Nanobody substitutions against a Nannocystis cupin domain-containing protein

The target is a cupin domain-containing protein from Nannocystis: MSRTGSAILFLIAMTAGCDRAPTTKSEPTPAEVAKPEPPKSPPLPAAVTSLAQAEHRQKGGGAAQIWALARGQNAFLGKLEMAPGGKVPEHRDPTEEYIHILSGSGKFMIDGQSHEVGPGTTIYMPPGALVSFENGPEPLVAIQVFAGPEPAAKYDAWERVPASP

The starting nanobody, numbered sequentially and not by an antibody scheme, is: QVKLQESGGGLVQPGESLTLSCAVSVRISSVYILGWYRQAPGKQREMVASITGEGYTNYLDSVKGRFTVSRDNTKNTVKLQMNSLKPEDTAIYYCNAYLYRRGDYKDYWGQGTQVTVSS

The two are predicted to dock like this:
Amino acid sequence: MSRTGSAILFLIAMTAGCDRAPTTKSEPTPAEVAKPEPPKSPPLPAAVTSLAQAEHRQKGGGAAQIWALARGQNAFLGKLEMAPGGKVPEHRDPTEEYIHILSGSGKFMIDGQSHEVGPGTTIYMPPGALVSFENGPEPLVAIQVFAGPEPAAKYDAWERVPASP
Amino acid sequence: QVKLQESGGGLVQPGESLTLSCAVSVRISSVYILGWYRQAPGKQREMVASITGEGYTNYLDSVKGRFTVSRDNTKNTVKLQMNSLKPEDTAIYYCNAYLYRRGDYKDYWGQGTQVTVSS
């Protein structure tokens, strides 16, 4: 073959049309399959990275900070820091969001219900949930996941922070 | 439509003061981060000062102690008090608002006001 091809294609049932004989003498080939859709993007390579290597960005000179810990095909994983007393106004994201709080505390409003949160708390927000957050008097540090990753695209416009020495 | 309008720029001598003001067309209590950026000729735009809805502020290191950002929810304005101005503070100064609208967080910018400090 002149093309590097997919390994799976010898799969089942082909032949050569309205043929009369081919399948009787040779191994039956799989039926002529419709050309499959092109495969989606190949899987990303495995990666192991440290926090020091993560892309670090901030908004408002540090009022909000994000470390992009991993950018997968189906999810974004980040470490989020928010300055004391910060507020996140009401918003909706189109995909699922998970937040796990490492330190700090605050109050989420999710679809009209109030939730006090602190270290060890995990918050799940379904797609389209109406969410706001009031941070407490300490910096908030959390792990954030968007599944899918589309809402994390906002971080691409945030200021890059140089790596620490 | 989010509109920001700066005023208060001008030409000053080193050591003098200026106050920049920014009128914002949406309630500034609903804005996540308000700020002032500047861009000198041939340089990239840089954050000078920011203030959150709860009054937490951040400053560029080179202006800390000389510049003060503040907000007035009644007049719906953001101000930048610039003291002890230096020639290196010469730039176009932009008001910025970072807020959630129509499904996304976005930056909104004013048209800028020139600050020139004579050398």
């Amino acid at each position: 073959m002149s093309r590097t091809g997919s390994a799976i294609l010898f799969l089942i049932a082909m032949t050569a049309g309205c043929d009369r004989a081919p399948t009787t003498k040779s191994e039956p080939t799989p039926a002529e399959v419709a050309k499959p859709e092109p495969p989606k993007s190949p899987p990303l390579p495995a990666a192991v990275t440290s926090l020091a290597q993560a892309e670090h960005r901030q908004k408002g000179g540090g009022a909000a900070q994000i470390w992009a810990l991993a950018r997968g095909q189906n999810a974004f994983l980040g470490k989020l820091e928010m300055a004391p007393g910060g507020k996140v106004p009401e918003h909706r994201d189109p995909t699922e969001e998970y937040i796990h709080i490492l330190s700090g505390s605050g109050k989420f409003m999710i679809d009209g219900q109030s939730h006090e949160v602190g270290p060890g708390t995990t918050i799940y927000m379904p797609p389209g949930a109406l969410v706001s957050f009031e941070n407490g008097p300490e910096p908030l540090v959390a792990i954030q996941v968007f599944a899918g990753p589309e809402p994390a695209a906002k971080y691409d416009a945030w200021e890059r922070v140089p790596a620490s020495p | 439509q989010v509109k920001l309008q700066e005023s208060g720029g001008g030409l000053v001598q080193p050591g003098e003061s200026l106050t920049l003001s920014c009128a914002v067309s949406v309630r500034i209590s609903s804005v996540y981060i308000l700020g002032w950026y500047r861009q000198a000729p041939g340089k990239q735009r840089e954050m000078v000062a920011s203030i959150t809805g709860e009054g937490y502020t951040n400053y560029l290191d080179s202006v800390k102690g000389r510049f003060t950002v503040s907000r007035d929810n009644t007049k719906n304005t953001v101000k930048l008090q610039m003291n002890s101005l230096k020639p290196e503070d010469t730039a176009i100064y932009y008001c910025n608002a970072y807020l959630y609208r129509r499904g996304d967080y976005k930056d909104y910018w004013g048209q800028g006001t020139q600050v020139t400090v004579s050398s």

Every structure and outcome here is a computed view of the interface, not a laboratory measurement.

The first candidate changes the binder's tyrosine 32 to aspartate, glutamate 54 to tyrosine and asparagine 58 to tyrosine. Computed binding drops sharply, so the starting nanobody remains the working design. Originally, Tyr32 rests on target Lys87, Val88 and Pro89, Glu54 forms a salt bridge with that lysine, and Asn58 hydrogen-bonds to the backbone of target Gly60. The candidate cannot be placed reliably, perhaps because it gives up both ring packing and a charge pair.

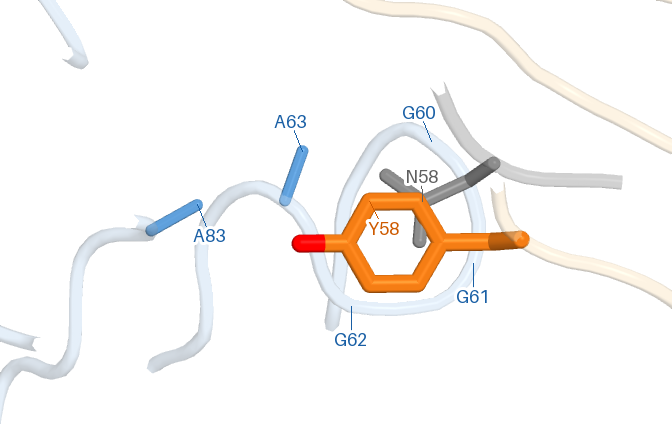
Asparagine 58 to tyrosine near target Gly60 and Gly61, with the old side chain gray, the new one orange and target residues blue. These views use one predicted model apiece and draw its polar contacts as dashes; some don't hold up in repeat predictions, and the text doesn't count them.

Changing tyrosine 56 to phenylalanine, asparagine 58 to glutamine and tyrosine 98 to lysine gives a much poorer predicted binder. Binder Tyr98 normally lies against target Lys59 and hydrogen-bonds to target Trp158. No dependable complex emerges, but a lysine here would plausibly be repelled by Lys59.

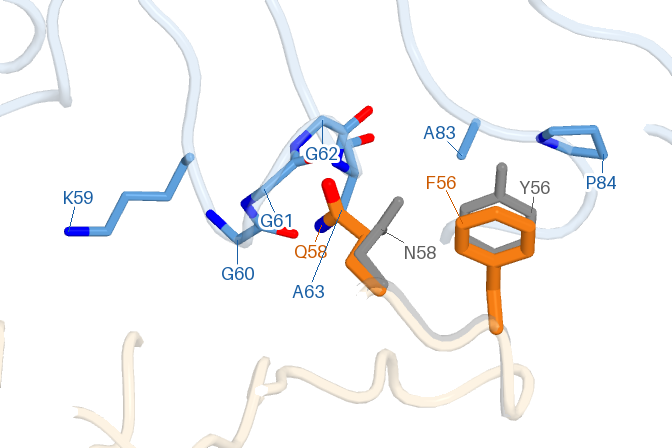
Asparagine 58 to glutamine and tyrosine 56 to phenylalanine, with target Gly60, Ala83 and Pro84.

Next, isoleucine 33 to serine, tyrosine 98 to tryptophan and tyrosine 100 to arginine are together predicted to be very harmful. In the working design, Ile33 covers target Lys59, Gly60 and Ala63, while Tyr100 meets target His91 and hydrogen-bonds to the backbone of target Arg92. Serine offers less nonpolar surface than isoleucine, though the new contacts are too uncertain to read.

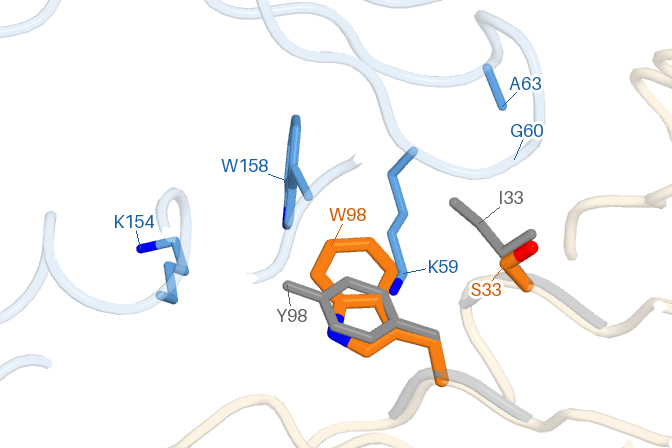
Tyrosine 98 to tryptophan and isoleucine 33 to serine, with target Lys59 and Trp158.

With tyrosine 56 to arginine and tyrosine 100 to arginine, computed binding falls steeply. The rings that sat against target Ala83, Pro84 and His91 give way to flexible, positively charged chains. These may suit those surfaces poorly, and no clear binding arrangement is found.

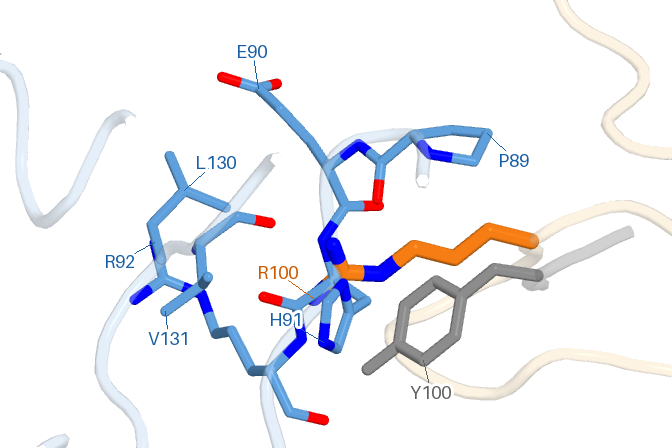
Tyrosine 100 to arginine beside target His91 and Arg92.

A candidate combining threonine 52 to leucine, asparagine 58 to tyrosine and tyrosine 100 to methionine is a poorer predicted binder. Leu52 reaches target Ala63, Ala83 and Gly86, where threonine only grazed Ala63. Tyr58 settles against target Gly62, Ala63 and Ala83, and Met100 stays on target His91. However, the hydrogen bonds from these two positions to the target backbone at Gly60 and Arg92 disappear, which may outweigh the added packing.

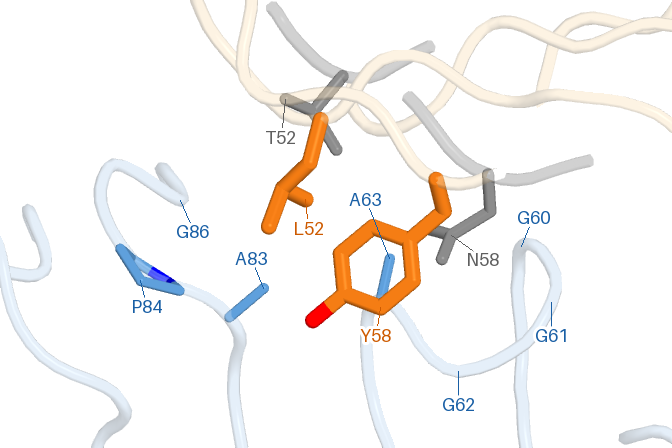
Asparagine 58 to tyrosine and threonine 52 to leucine, with target Ala63, Ala83 and Gly86.

Serine 50 to asparagine, paired with tyrosine 100 to lysine, sends computed binding far down. The binder's small Ser50 hydrogen-bonds to the backbone of target Gly60, and a larger amide may crowd this close approach. The candidate has no trustworthy placement, and losing the Tyr100 ring could matter as much.

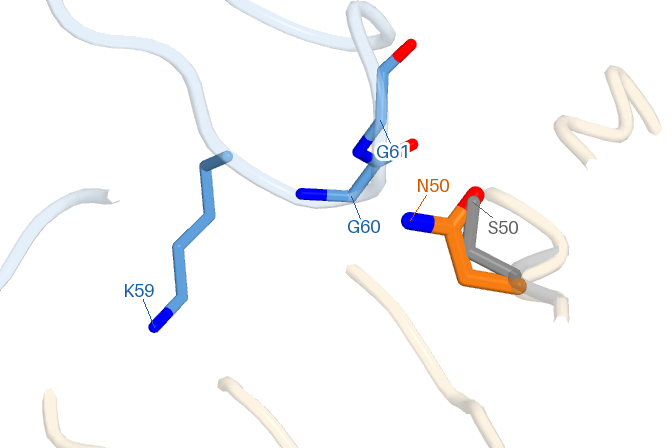
Serine 50 to asparagine beside target Lys59, Gly60 and Gly61.

Changing isoleucine 33 to tryptophan and tyrosine 100 to glutamine is predicted to do considerable harm. Tryptophan may be too bulky for the space isoleucine fills against target Lys59, Gly60 and Ala63, and glutamine has no ring to offer target His91. The modelled complex is too uncertain to confirm either idea.

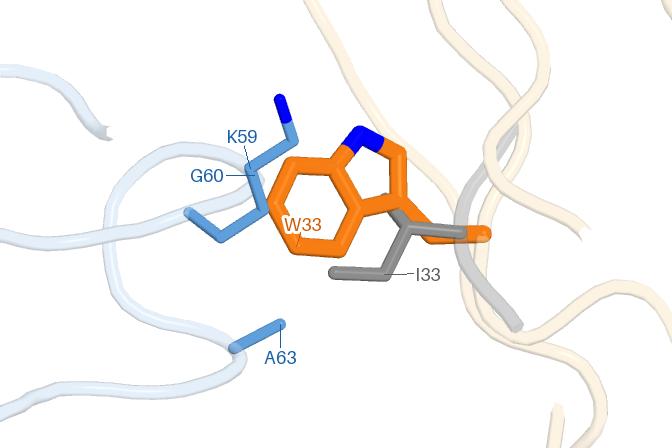
Isoleucine 33 to tryptophan beside target Lys59, Gly60 and Ala63.

With serine 30 to aspartate, glutamate 54 to aspartate and aspartate 104 to glutamate, computed binding goes up, and this becomes the working design. Asp54 keeps the salt bridge to target Lys87 and the contact with target Gly85 on a shorter side chain. Position 30 still only brushes target Pro89, and position 104 loses a faint contact with target Lys154. These small differences do not explain the gain.

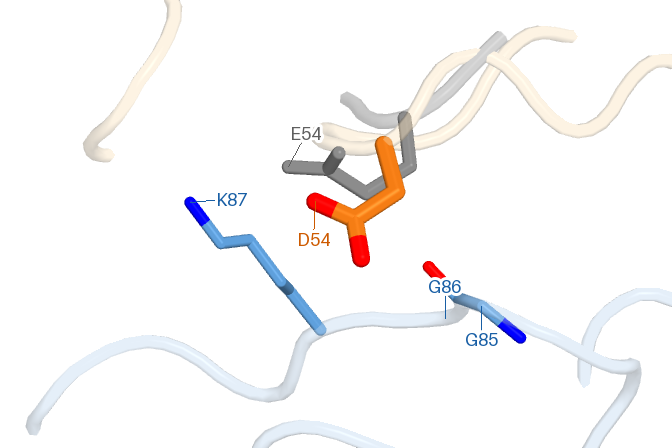
Glutamate 54 to aspartate beside target Gly85, Gly86 and Lys87.

On that background, glycine 53 to valine, tyrosine 56 to phenylalanine and tyrosine 105 to isoleucine make a far poorer predicted binder. Val53 picks up target Lys87, Phe56 trades target Pro84 for Ala63, and position 105 moves from target His91 to Lys154. The nanobody sits differently, and its unchanged Tyr100 loses both packing and hydrogen bonding with target Arg92, a possible source of the decline.

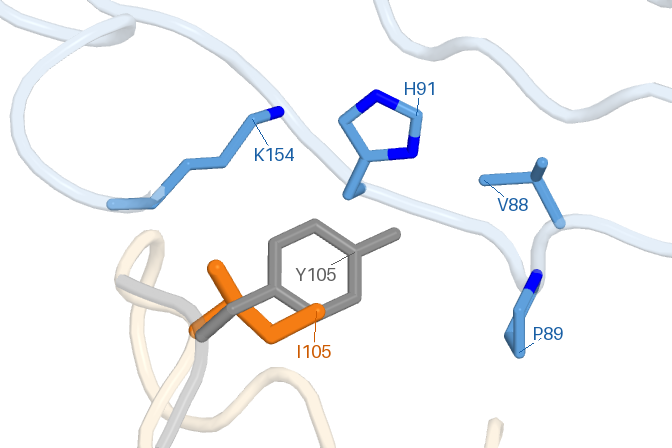
Tyrosine 105 to isoleucine, with target His91 and Lys154.

Aspartate 54 to tyrosine together with tyrosine 98 to threonine lowers computed binding greatly. No reliable geometry results, but the pair removes the charge partner of target Lys87 and the ring that lies against target Lys59 and Trp158. Either loss could be responsible.

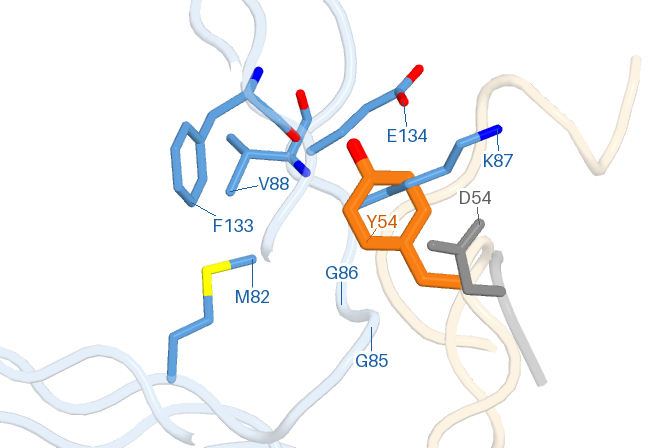
Aspartate 54 to tyrosine near target Gly85 and Lys87.

Threonine 52 to isoleucine with tyrosine 100 to glutamate is predicted to be harmless but no help, so the working design stays. Ile52 fits against target Ala63 and Gly86, and binder Asp54 gains a hydrogen bond between its backbone and that of target Gly85. Glu100 holds on to target His91 but lets go of Arg92. The gains and losses may roughly cancel.

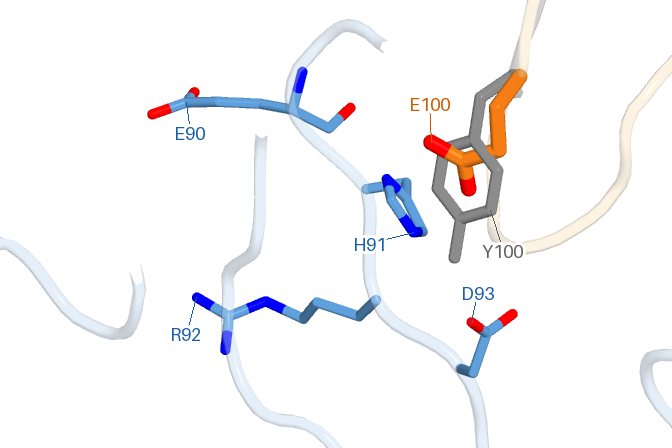
Tyrosine 100 to glutamate beside target His91 and Arg92.

Changing serine 50 to glycine and tyrosine 56 to arginine yields a much poorer predicted binder. Glycine lacks the hydroxyl that bonds to target Gly60, and arginine replaces the ring on target Ala83 and Pro84. Both losses could matter, although where this candidate would sit is unresolved.

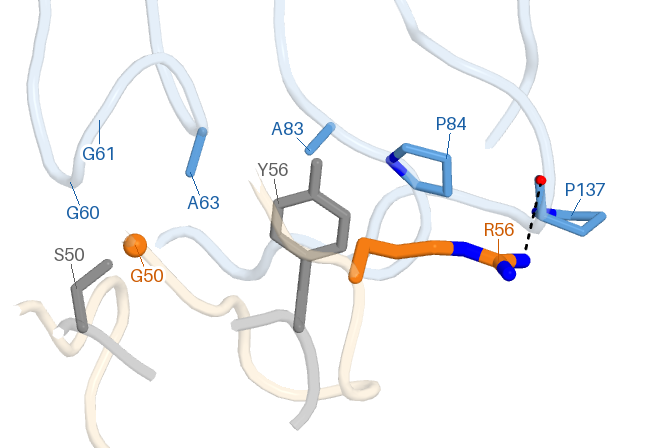
Tyrosine 56 to arginine and serine 50 to glycine, with target Gly60, Ala83 and Pro84.

After aspartate 54 to proline and tyrosine 105 to arginine, computed binding is far lower. Proline cannot form the salt bridge with target Lys87, and arginine replaces the ring on target His91 with a positive charge near target Lys154. Without a credible complex, an electrostatic explanation remains a guess.

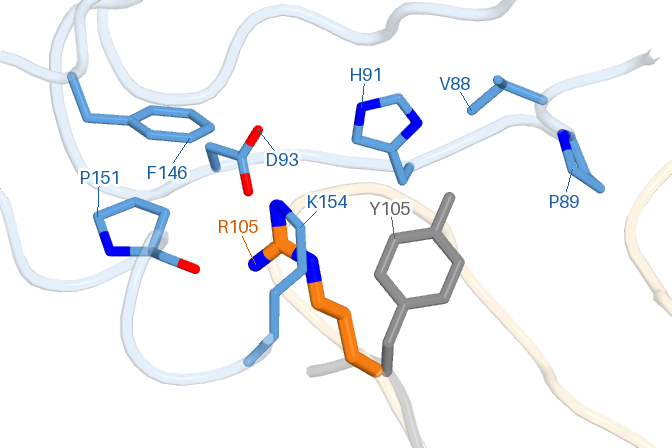
Tyrosine 105 to arginine near target His91 and Lys154.

Aspartate 30 to serine and threonine 52 to methionine give a much better predicted binder, and both pass into the working design. The restored Ser30 skims target Pro89 just as aspartate did. Met52 lies against target Ala63 and Gly86, and binder Asp54 exchanges its packing on target Gly85 for a hydrogen bond between backbones. Methionine's flexible, nonpolar chain plausibly fills the space between these two target segments. Still, isoleucine made similar contacts in a candidate that gained nothing overall, and neither substitution here is tested alone.

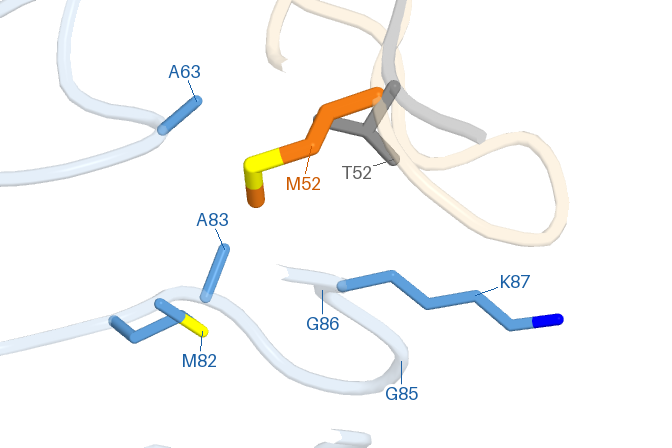
Threonine 52 to methionine, with target Ala63, Gly85 and Gly86.

The combination of aspartate 54 to threonine, tyrosine 98 to phenylalanine and tyrosine 105 to asparagine is predicted to be severely harmful. It removes the charge facing target Lys87, the hydroxyl available to target Trp158 and the ring against target His91 and Lys154. No convincing placement is left to show which loss dominates.

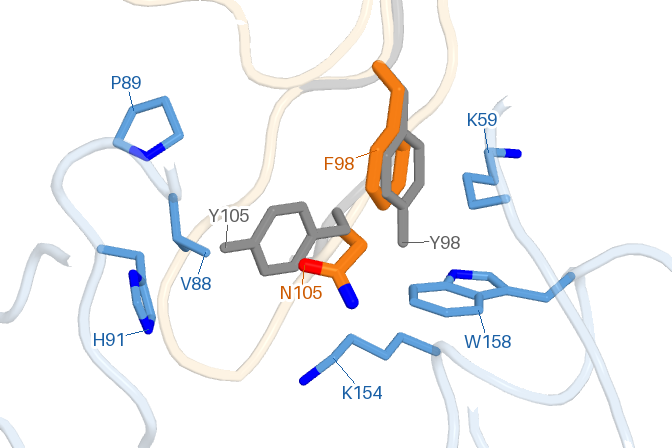
Tyrosine 105 to asparagine and tyrosine 98 to phenylalanine, with target His91, Lys154 and Trp158.

With asparagine 58 to proline and tyrosine 98 to phenylalanine, computed binding goes down a long way. Pro58 still touches target Gly61, and Phe98 still meets target Lys59 and Trp158, but the hydrogen bonds from these positions to target Gly60 and Trp158 are gone. Binder Met47 also comes away from target Gly60 and Gly61. Packing alone seems insufficient here, though proline may also distort the binder's backbone.

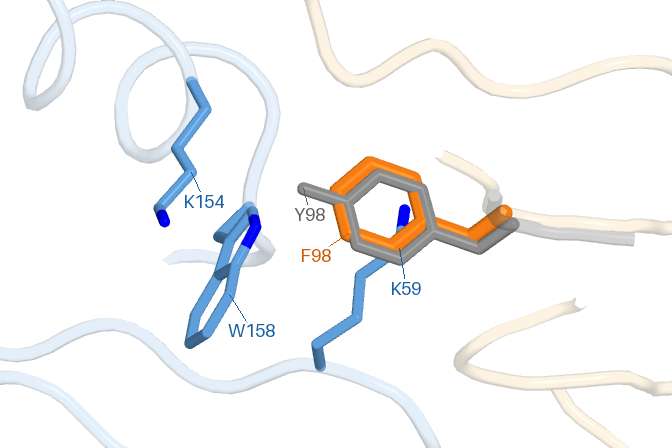
Tyrosine 98 to phenylalanine beside target Lys59 and Trp158.

A candidate carrying valine 31 to methionine, isoleucine 33 to asparagine and tyrosine 100 to threonine is a far poorer predicted binder. Binder Val31 only grazes target Pro89, whereas Ile33 covers target Lys59 and Gly60 and Tyr100 engages target His91 and Arg92. Asparagine may be too polar and threonine too short to stand in for those two, but the complex is too ill-defined to tell.

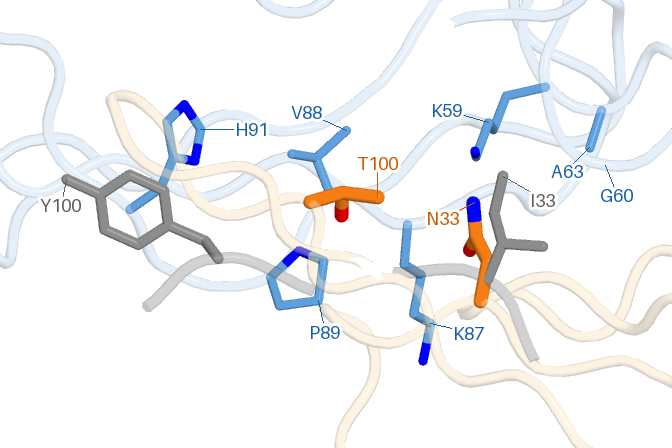
Tyrosine 100 to threonine and isoleucine 33 to asparagine, with target Lys59, Gly60 and His91.

Changing tyrosine 32 to phenylalanine, isoleucine 33 to leucine and tyrosine 56 to asparagine leaves computed binding about level, and none is kept. Phe32 retains target Met82, Lys87, Val88 and Pro89 and adds Ala64, suggesting that the ring matters more than its hydroxyl. Leu33 preserves contact with target Lys59 and Gly60. Asn56 swaps ring packing for a hydrogen bond to the backbone of target Pro84, while binder Asp54 loses its bond to target Gly85.

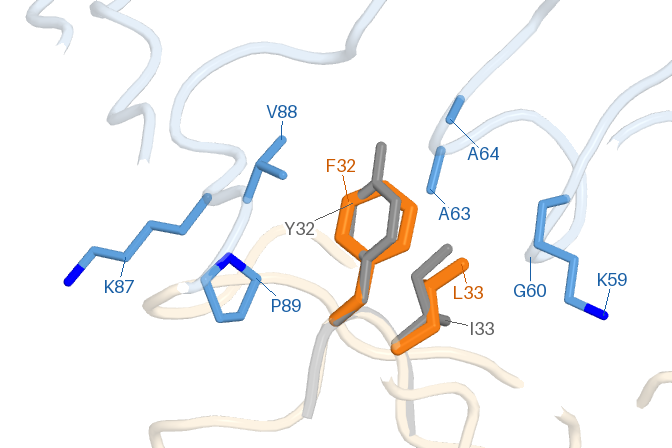
Tyrosine 32 to phenylalanine and isoleucine 33 to leucine, with target Lys59, Ala64 and Pro89.

The best design overall carries threonine 52 to methionine, glutamate 54 to aspartate and aspartate 104 to glutamate. It is a far better predicted binder than the starting nanobody, with a confidently modelled interface. Its sequence is: QVKLQESGGGLVQPGESLTLSCAVSVRISSVYILGWYRQAPGKQREMVASIMGDGYTNYLDSVKGRFTVSRDNTKNTVKLQMNSLKPEDTAIYYCNAYLYRRGEYKDYWGQGTQVTVSS

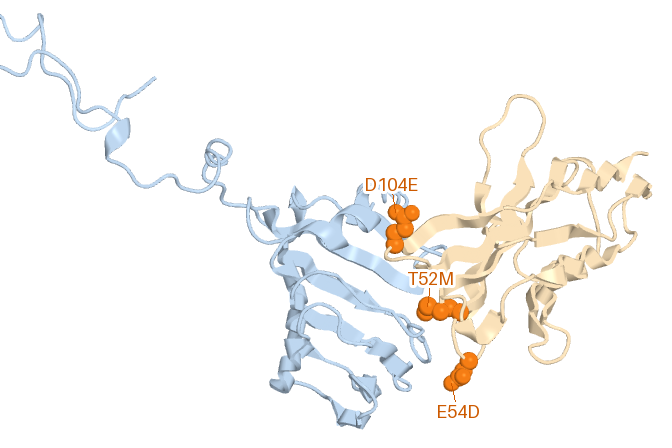
The whole final complex, with the target pale blue, the binder pale orange and the side chains that differ from the start as orange spheres.

Against this target, the predictions favor a binder that fits closely to the loops at Gly60 to Gly62 and Ala83 to Arg92. The preferred design offers Ser50 and Asn58 as small hydrogen-bonding partners for the backbone of target Gly60, with nonpolar Met47 and Ile33 alongside and Met52 spanning target Ala63 and Gly86. Its acidic Asp54 and Asp107 pair with target Lys87 and Lys59, respectively. Aromatic rings carry much of the rest: Tyr32 on target Lys87 to Pro89, Tyr56 on target Ala83 and Pro84, Tyr98 with its hydrogen bond to target Trp158, and Tyr100 and Tyr105 on target His91.

Phenylalanine at binder position 32, leucine at 33, isoleucine at 52, asparagine at 56 and glutamate at 100 appear tolerable in the combinations tried. The predictions argue against positive charges at 56, 98, 100 or 105, a polar or very bulky residue at 33, losing the acid at 54, and replacing Ser50, Asn58, Tyr98 or Tyr105. Because every candidate combines substitutions, each of these single-position preferences is an inference.